The target is a putative ABC transport protein, ATP-binding component, from an unclassified Rhodococcus.

Target sequence: MLIARALMPEPKLLLLDEPSTGLDLAAREQLLTALDQVRRENPRLASVLVTHHIEEIPASTTHAILIRRGQVLAQGPIGEVLTSVRISECFEHGIEISAHHGRWAARALASV

Starting minibinder: QSLAARIMDVFERVLREAPDRDSESLRRLVADRLLAILADEDEEDGERFAEAFADIVVDLRSSIGPILTYFPDDDDQ

The predicted pose of the binder on its target:
């Protein structure tokens, strides 16, 4: 796990590699809230977060890249990139996604 | 073009253009390209970020379903 300390004066880049792995629900939500606050307080900060779980995407996130087996499936503004079709291709399973106030949820589709 | 976008362009292009590189060669290629982008940063900080990104790129080749998300820096003055 890589949690960069973007606490340098005037930080320019924050890189987080699966930062909520192993956290319970409350701890995960506290981390995501803290990340949203850091992004609000530092509008010039570029930040990258890597996750395998759509529910762990912070609400402040604006862009996404979907990767499958080392290949880019899609890139761009997060509302254009995160679609049920693309997520289903990415995870190799029928998945429906939804968004509420910038947060994302996913559920597997029944086969019929 | 913002710093975040330039970094992610390197990431995307390396994955599309060099899919067959071994892990050590891929790490070095990514790190070298990122260091060129980060030349204006403190040398130690730029090296630390470039190495961390390169490690992530190597790890992503064996992954199913990773999602990279980012917040491009504000270009307002």
């Amino acid at each position: 796990m890589l949690i960069a300390r973007a606490l340098m004066p005037e930080p320019k880049l924050l890189l987080l590699d699966e930062p909520s792995t192993g956290l319970d629900l409350a701890a995960r939500e506290q981390l995501l809230t803290a990340l949203d606050q850091v992004r609000r307080e530092n509008p010039r900060l570029a930040s990258v977060l890597v996750t395998h779980h759509i529910e762990e995407i912070p609400a402040s996130t604006t862009h996404a890249i979907l990767i499958r087996r080392g290949q880019v499936l899609a890139q761009g503004p997060i509302g254009e990139v995160l679609t049920s079709v693309r997520i289903s291709e990415c995870f190799e399973h029928g998945i429906e996604i939804s968004a509420h106030h910038g947060r994302w949820a996913a559920r597997a589709l029944a086969s019929v | 073009q913002s710093l975040a976008a330039r970094i992610m362009d390197v990431f995307e292009r390396v994955l599309r253009e060099a899919p067959d590189r071994d892990s050590e060669s891929l790490r070095r290629l990514v790190a070298d390209r990122l260091l060129a982008i980060l030349a204006d940063e403190d040398e130690e900080d730029g090296e630390r970020f470039a190495e961390a990104f390169a490690d992530i790129v190597v790890d992503l080749r064996s992954s199913i379903g990773p999602i990279l998300t980012y917040f491009p820096d504000d270009d307002d003055q």

All structures and outcomes here are computed predictions, and none has been tested by experiment.

## Design 1: L68Q

Consider L68Q. Leu68, in the binder's strand, grazes the target's Leu49, Val50, Ala64 and Ile65. Does the mutation raise, lower or preserve binding?

Prediction: It lowers it sharply. No reliable bound arrangement emerges, probably because a polar amide is poorly suited to these nonpolar neighbors.

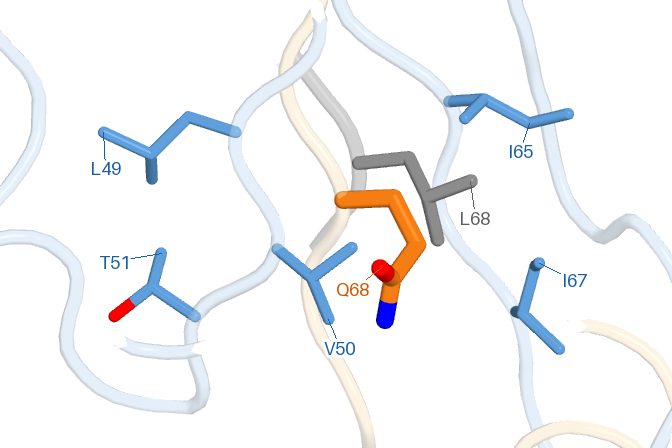
L68Q near target Leu49, Val50 and Ile65, with the old side chain gray, the new one orange and target residues blue. These views use one predicted model apiece and draw its polar contacts as dashes; the description keeps to bonds found in a majority of the models.

## Design 2: A4R

Ala4, in the binder's first helix, rests against target Ala46. Should the A4R variant bind worse than the parent, which is still the starting design?

Prediction: Yes, far worse. The complex cannot be modelled with confidence. A long, charged arginine may not fit where a methyl group sat.

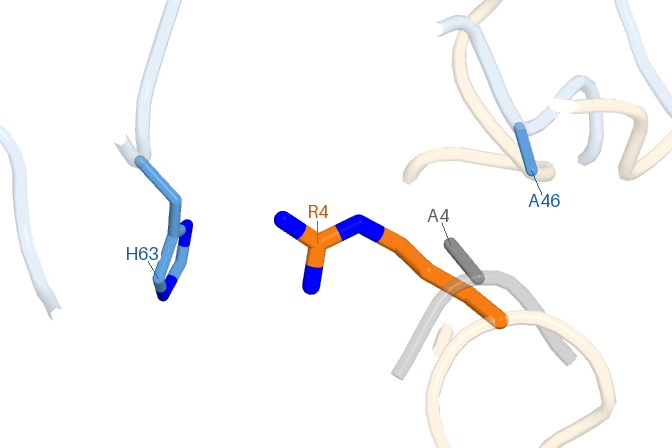
A4R overlaid on the parent's pose, near target Ala46 and His63.

## Design 3: F71Q

Phe71, in the binder's strand, only brushes the target's Arg39, Ser47 and Thr62. How would binding shift with F71Q?

Prediction: It would probably strengthen. Gln71 lies against target Arg39, and backbone hydrogen bonds form from binder Gly65 to target Cys90 and from binder Tyr70 to target Thr62. Glutamine may suit this polar patch better than a ring does. This design becomes the parent.

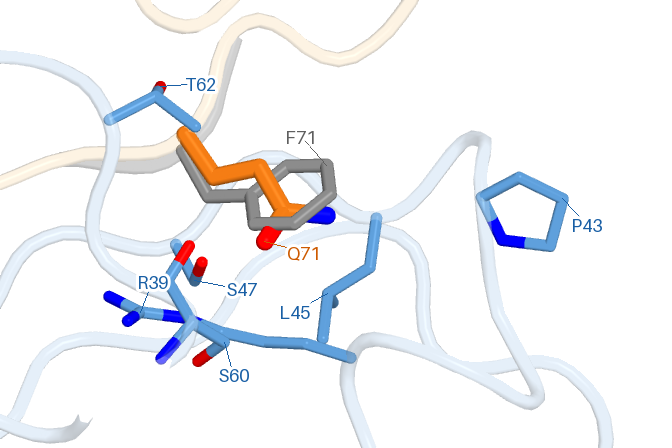
F71Q with target Arg39, Ser47 and Thr62.

## Design 4: L68V

Binder Leu68 now sits against target Val50 and makes a backbone hydrogen bond with target Ile65. How does the L68V variant compare with the parent in affinity?

Prediction: It falls short. Val68 makes only glancing contact with the target's Val48, Leu49 and His63. Hydrogen bonds appear elsewhere, but the one from binder Tyr70 to target Thr62 is lost. Valine is nonpolar but seems to lack leucine's reach.

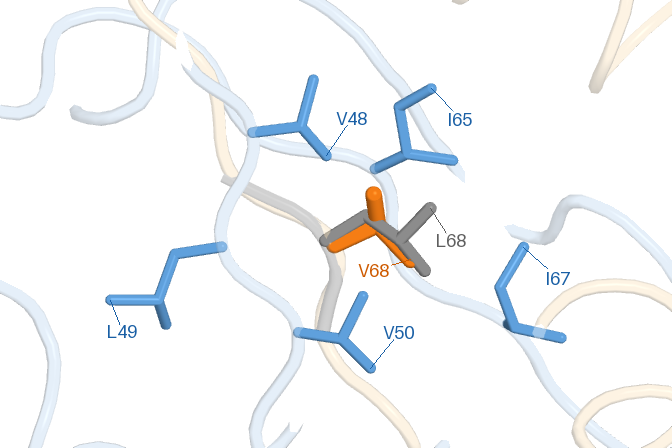
L68V with target Val48, Leu49, Val50 and Ile65.

## Design 5: L68N

L68N replaces the same binder leucine, with its contacts to target Val50 and Ile65. Is it an upgrade?

Prediction: No, a steep downgrade, with no dependable pose. Asparagine is roughly leucine's shape but polar, so this site appears to need both length and a hydrocarbon surface.

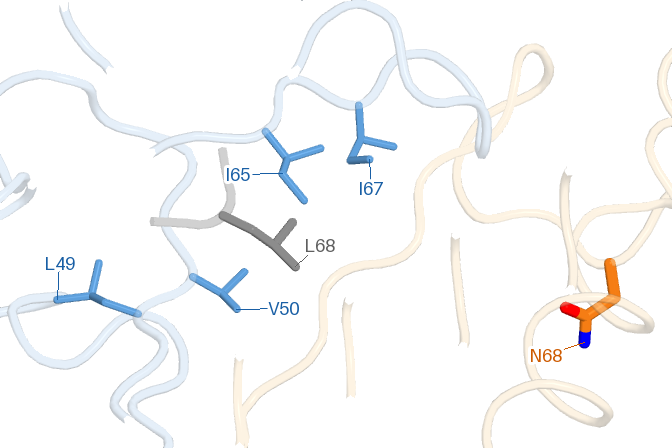
L68N overlaid on the parent's pose, near target Val50 and Ile65.

## Design 6: S63Q

Binder Ser63, in a loop, forms a backbone hydrogen bond with target Arg69. Does S63Q raise, lower or preserve binding?

Prediction: It preserves it. Gln63 keeps that bond and adds one to target His52, while binder Ile56 loses contact with target Val50. Gain and loss may cancel, and the parent stays.

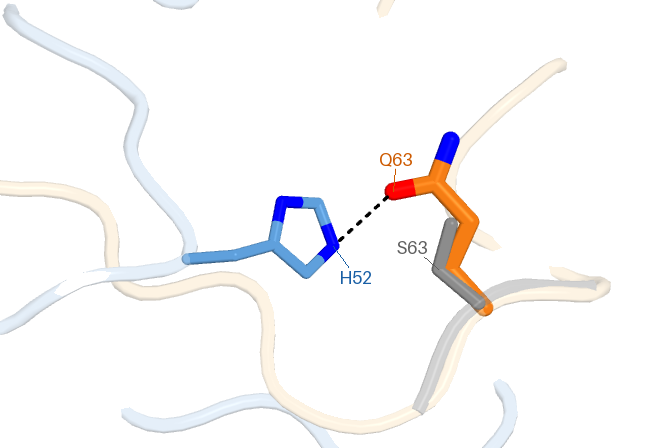
S63Q with target His52.

## Design 7: E41S

Glu41, in a binder loop, lies against target Lys12. Should the E41S variant bind worse than the parent?

Prediction: Yes, worse. Ser41 makes a hydrogen bond to that lysine through the backbone, but the packing goes, as does the bond from binder Gly65 to target Cys90. Glutamate's length and negative charge probably suit lysine better.

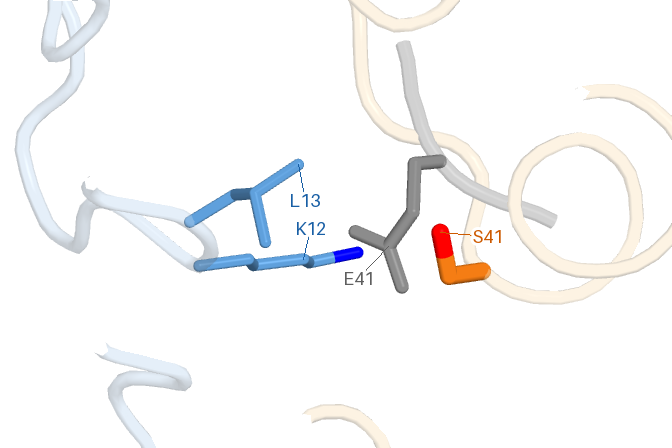
E41S with target Lys12 and Leu13.

## Design 8: R48D

Arg48, in the binder's third helix, sits near the like charge of target Arg5. How would binding shift with R48D?

Prediction: It would likely weaken. Asp48 finds no lasting partner, and the binder's Leu3 and Tyr70 lose contacts with target Ala46 and Thr62, respectively. Charge alone would suggest a gain, but aspartate may be too short to reach and is less favorable in a helix.

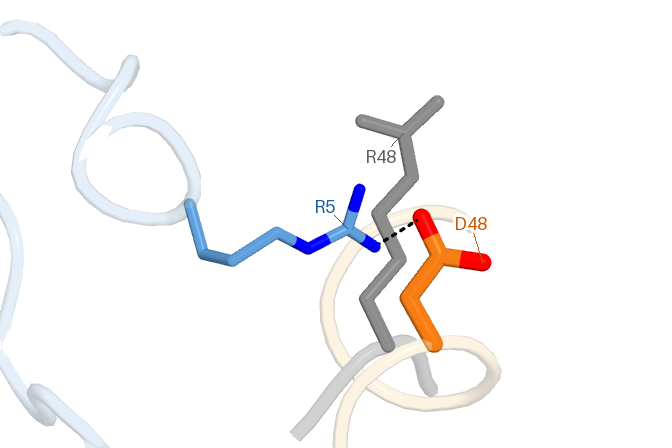
R48D with target Arg5.

## Design 9: E41P

E41P puts proline in place of the binder glutamate beside target Lys12. How does its affinity compare with the parent's?

Prediction: It falls far short, and the binder's placement becomes uncertain. Like serine, proline gives up glutamate's charge and reach, and it may also force the loop into an unsuitable shape.

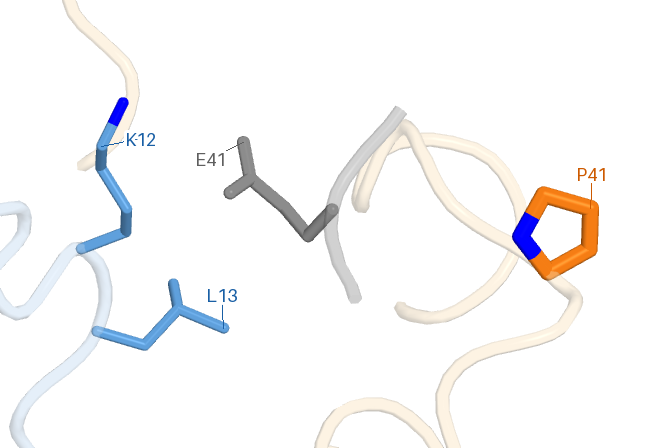
E41P overlaid on the parent's pose, near target Lys12 and Leu13.

## Design 10: F53W

Phe53, in the binder's third helix, leans on target Leu15. Is F53W an upgrade?

Prediction: No, a severe downgrade. No convincing complex forms, perhaps because the larger double ring overcrowds this spot.

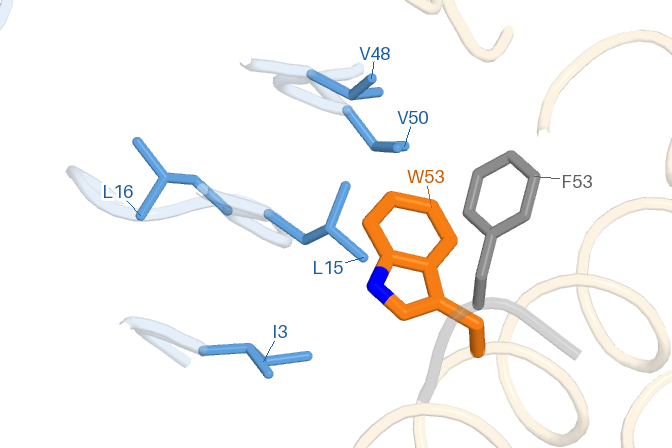
F53W with target Leu15, Val48 and Val50.

## Design 11: T69A

Thr69, in the binder's strand, touches target Ile57 and Thr61. Its backbone and side chain both hydrogen-bond to the backbone of target Leu49. Does T69A raise, lower or preserve binding?

Prediction: It lowers it. Ala69 keeps the backbone bond and contacts all three residues, but has no hydroxyl. The missing side-chain bond is the likely cost.

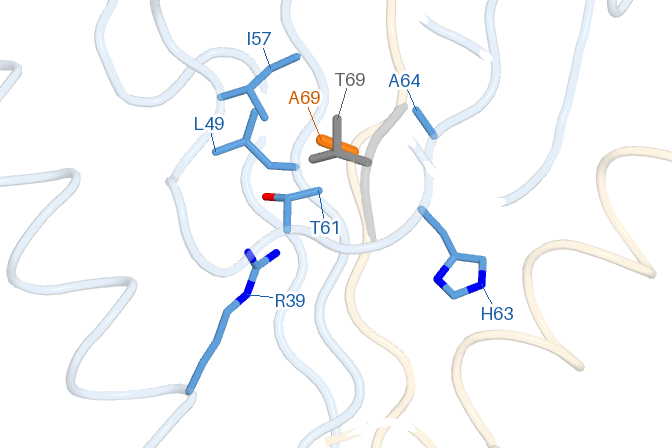
T69A with target Leu49, Ile57 and Thr61.

## Design 12: F53A

F53A removes the binder ring that rests on target Leu15. Should this variant bind worse than the parent?

Prediction: No, about the same. Ala53 hardly reaches that leucine, and other contacts rearrange: binder Phe11 leaves target Ile65 and Ile67, while binder Leu68 picks up the latter. The position seems to tolerate less bulk far better than more. The parent is unchanged.

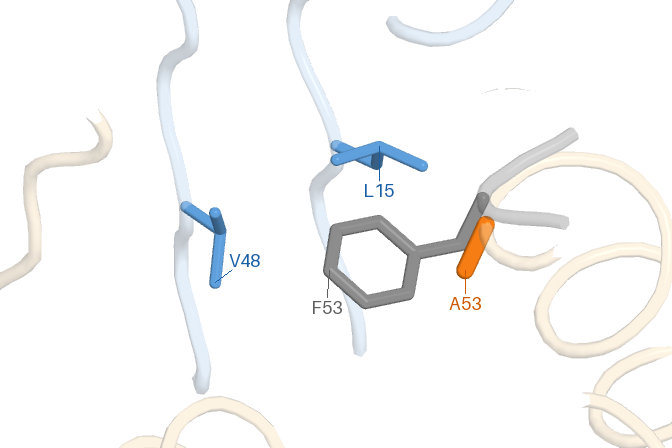
F53A with target Leu15 and Val48.

## Design 13: L38F

Leu38, in the binder's second helix, contacts target Leu13. How would binding shift with L38F?

Prediction: It would likely weaken. Phe38 holds the same contact, but binder Ala4 parts from target Ala46, and binder Ile67 from target Ile57. The larger ring may nudge the binder out of position.

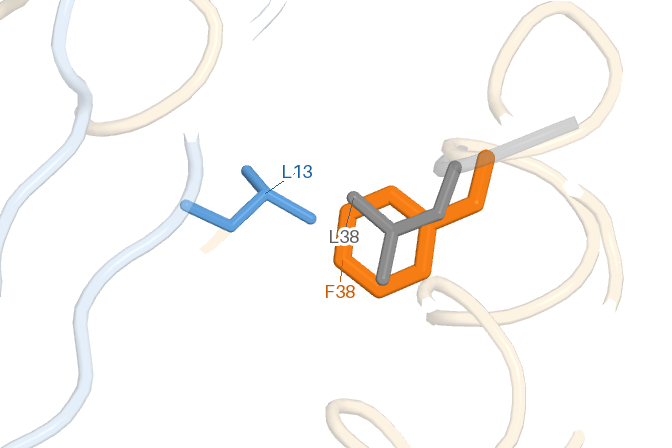
L38F with target Leu13.

## Design 14: P66A

Pro66, in the binder's strand, touches target His52 and Ile67 and shares a backbone hydrogen bond with the latter. How does the P66A variant compare with the parent in affinity?

Prediction: It outperforms the parent. Ala66 retains only the backbone bond, and binder Gly65 loses its bond to target Cys90. However, the binder's Leu15, Phe49 and Leu60 gain contacts with the target's Val72, Leu14 and Ile67, respectively. Removing the rigid ring may let the strand and helices settle better. P66A joins F71Q in the parent.

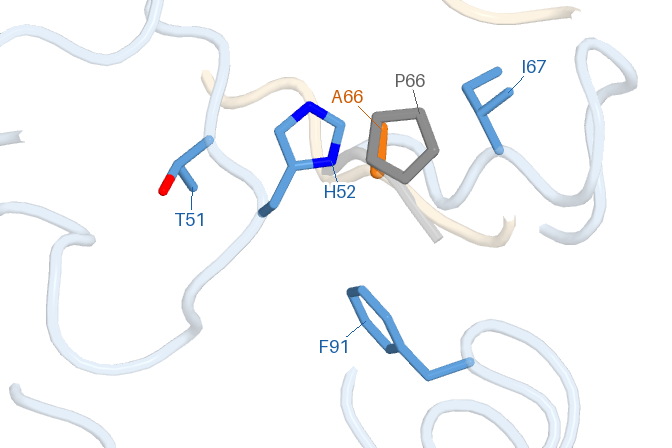
P66A with target His52 and Ile67.

## Design 15: D73P

Asp73, in a loop beyond the binder's strand, skims target Pro43 and Arg44. Is D73P an upgrade?

Prediction: No, more of a sidegrade. Pro73 just grazes target Pro43, and binder Phe49 slips off target Leu14. This peripheral position probably contributes little, and the mutation is not kept.

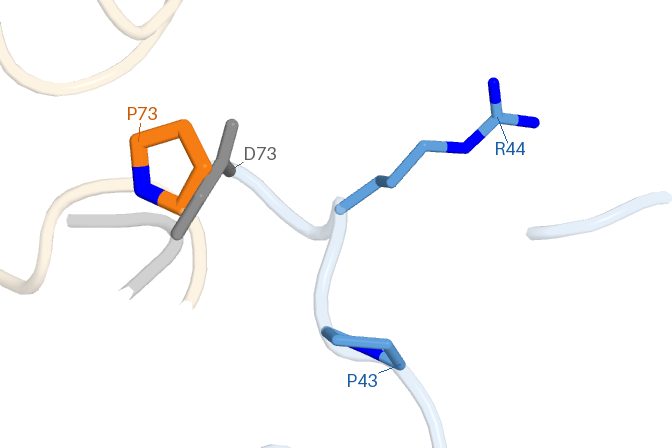
D73P with target Pro43 and Arg44.

## Design 16: P19Q

Pro19, in a binder loop, lightly touches target Gln71. Does P19Q raise, lower or preserve binding?

Prediction: It lowers it. Gln19 makes fuller contact with that glutamine, but binder Leu15 loses target Val72. Proline may help hold the end of the first helix in place.

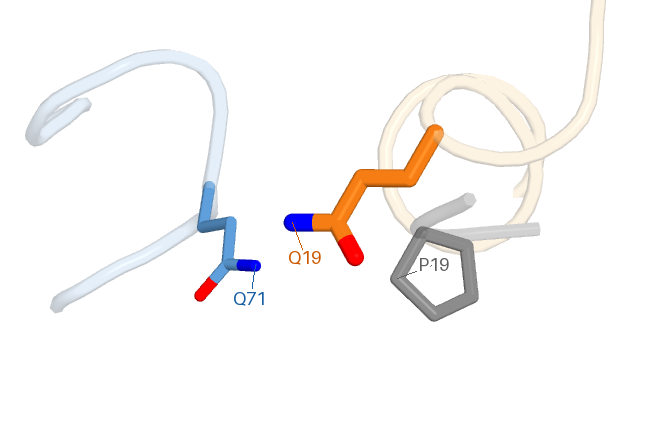
P19Q with target Gln71.

## Design 17: M8K

Met8, in the binder's first helix, nestles against target Val48 and Ile65. Should the M8K variant bind worse than the parent?

Prediction: Yes, far worse. Of those partners, Lys8 keeps only Ile65. Binder Leu68 gains contact with both, but the binder's Phe11, Phe49 and Leu60 each lose a hydrophobic contact. Placing a charge in this nonpolar patch is probably costly.

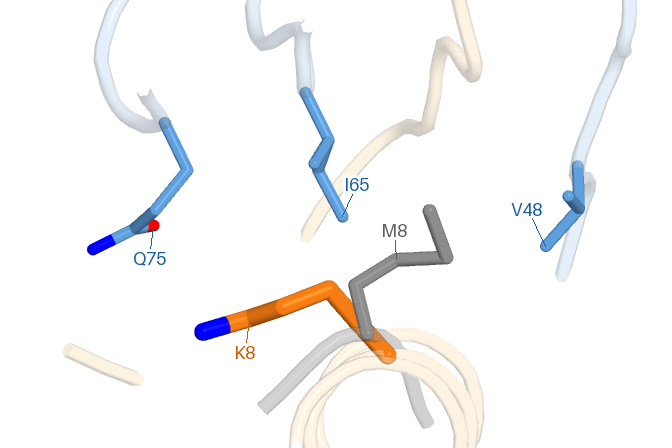
M8K with target Val48 and Ile65.

## Design 18: P72I

Pro72, just past the binder's strand, rests on target His63. How would binding shift with P72I?

Prediction: It would probably strengthen. Ile72 keeps that contact and adds a hydrogen bond from its backbone to target Thr62, plausibly through the backbone NH that proline lacks. The mutation is kept.

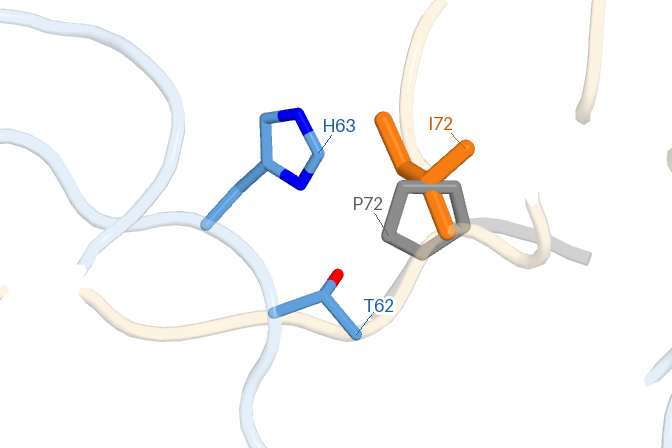
P72I with target Thr62 and His63.

## What the target wants

The best design carries P66A, F71Q and P72I. It has a confidently modelled interface and is predicted to bind far better than the starting design.

Final sequence: QSLAARIMDVFERVLREAPDRDSESLRRLVADRLLAILADEDEEDGERFAEAFADIVVDLRSSIGAILTYQIDDDDQ

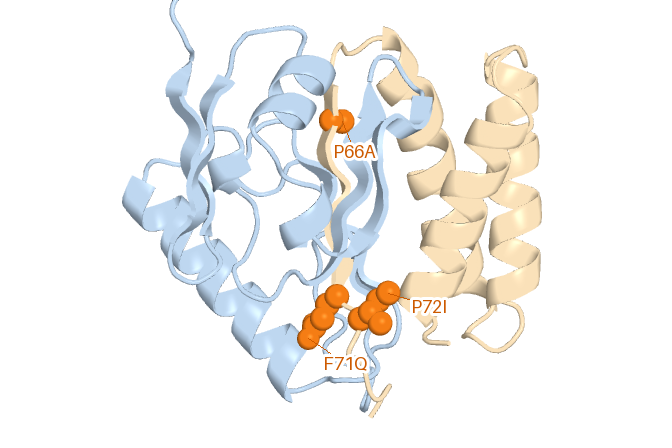
The whole final complex, with the target pale blue, the binder pale orange and the side chains changed from the start as orange spheres.

The predictions favor a binder strand, residues 65 to 71, that pairs with target backbone on both sides: Leu49 and Thr51 on one, and Thr62, His63, Ile65 and Ile67 on the other. Along it, binder Ile67 and Leu68 supply hydrophobic packing, and Thr69 supplies a hydroxyl for the target's backbone. Glutamine is favored at binder position 71, beside target Arg39. Alanine at 66 and isoleucine at 72 are both preferred to proline.

The binder's helices cover nonpolar target surface, with Met8 and Phe11 on the patch formed by Val48, Ile65 and Ile67, and Leu38, Phe49 and Ile56 on the stretch from Leu13 to Leu15. The predictions also favor keeping the binder's small Ala4, along with Pro19, Glu41 and Arg48, while positions 63 and 73 tolerate the changes tried.

On the binder, they argue against polar or shorter side chains at 68, positive charge at 4 or 8, extra bulk at 38 or 53, serine or proline at 41, and aspartate at 48. A new contact is no guarantee of better predicted binding if others are lost along the way.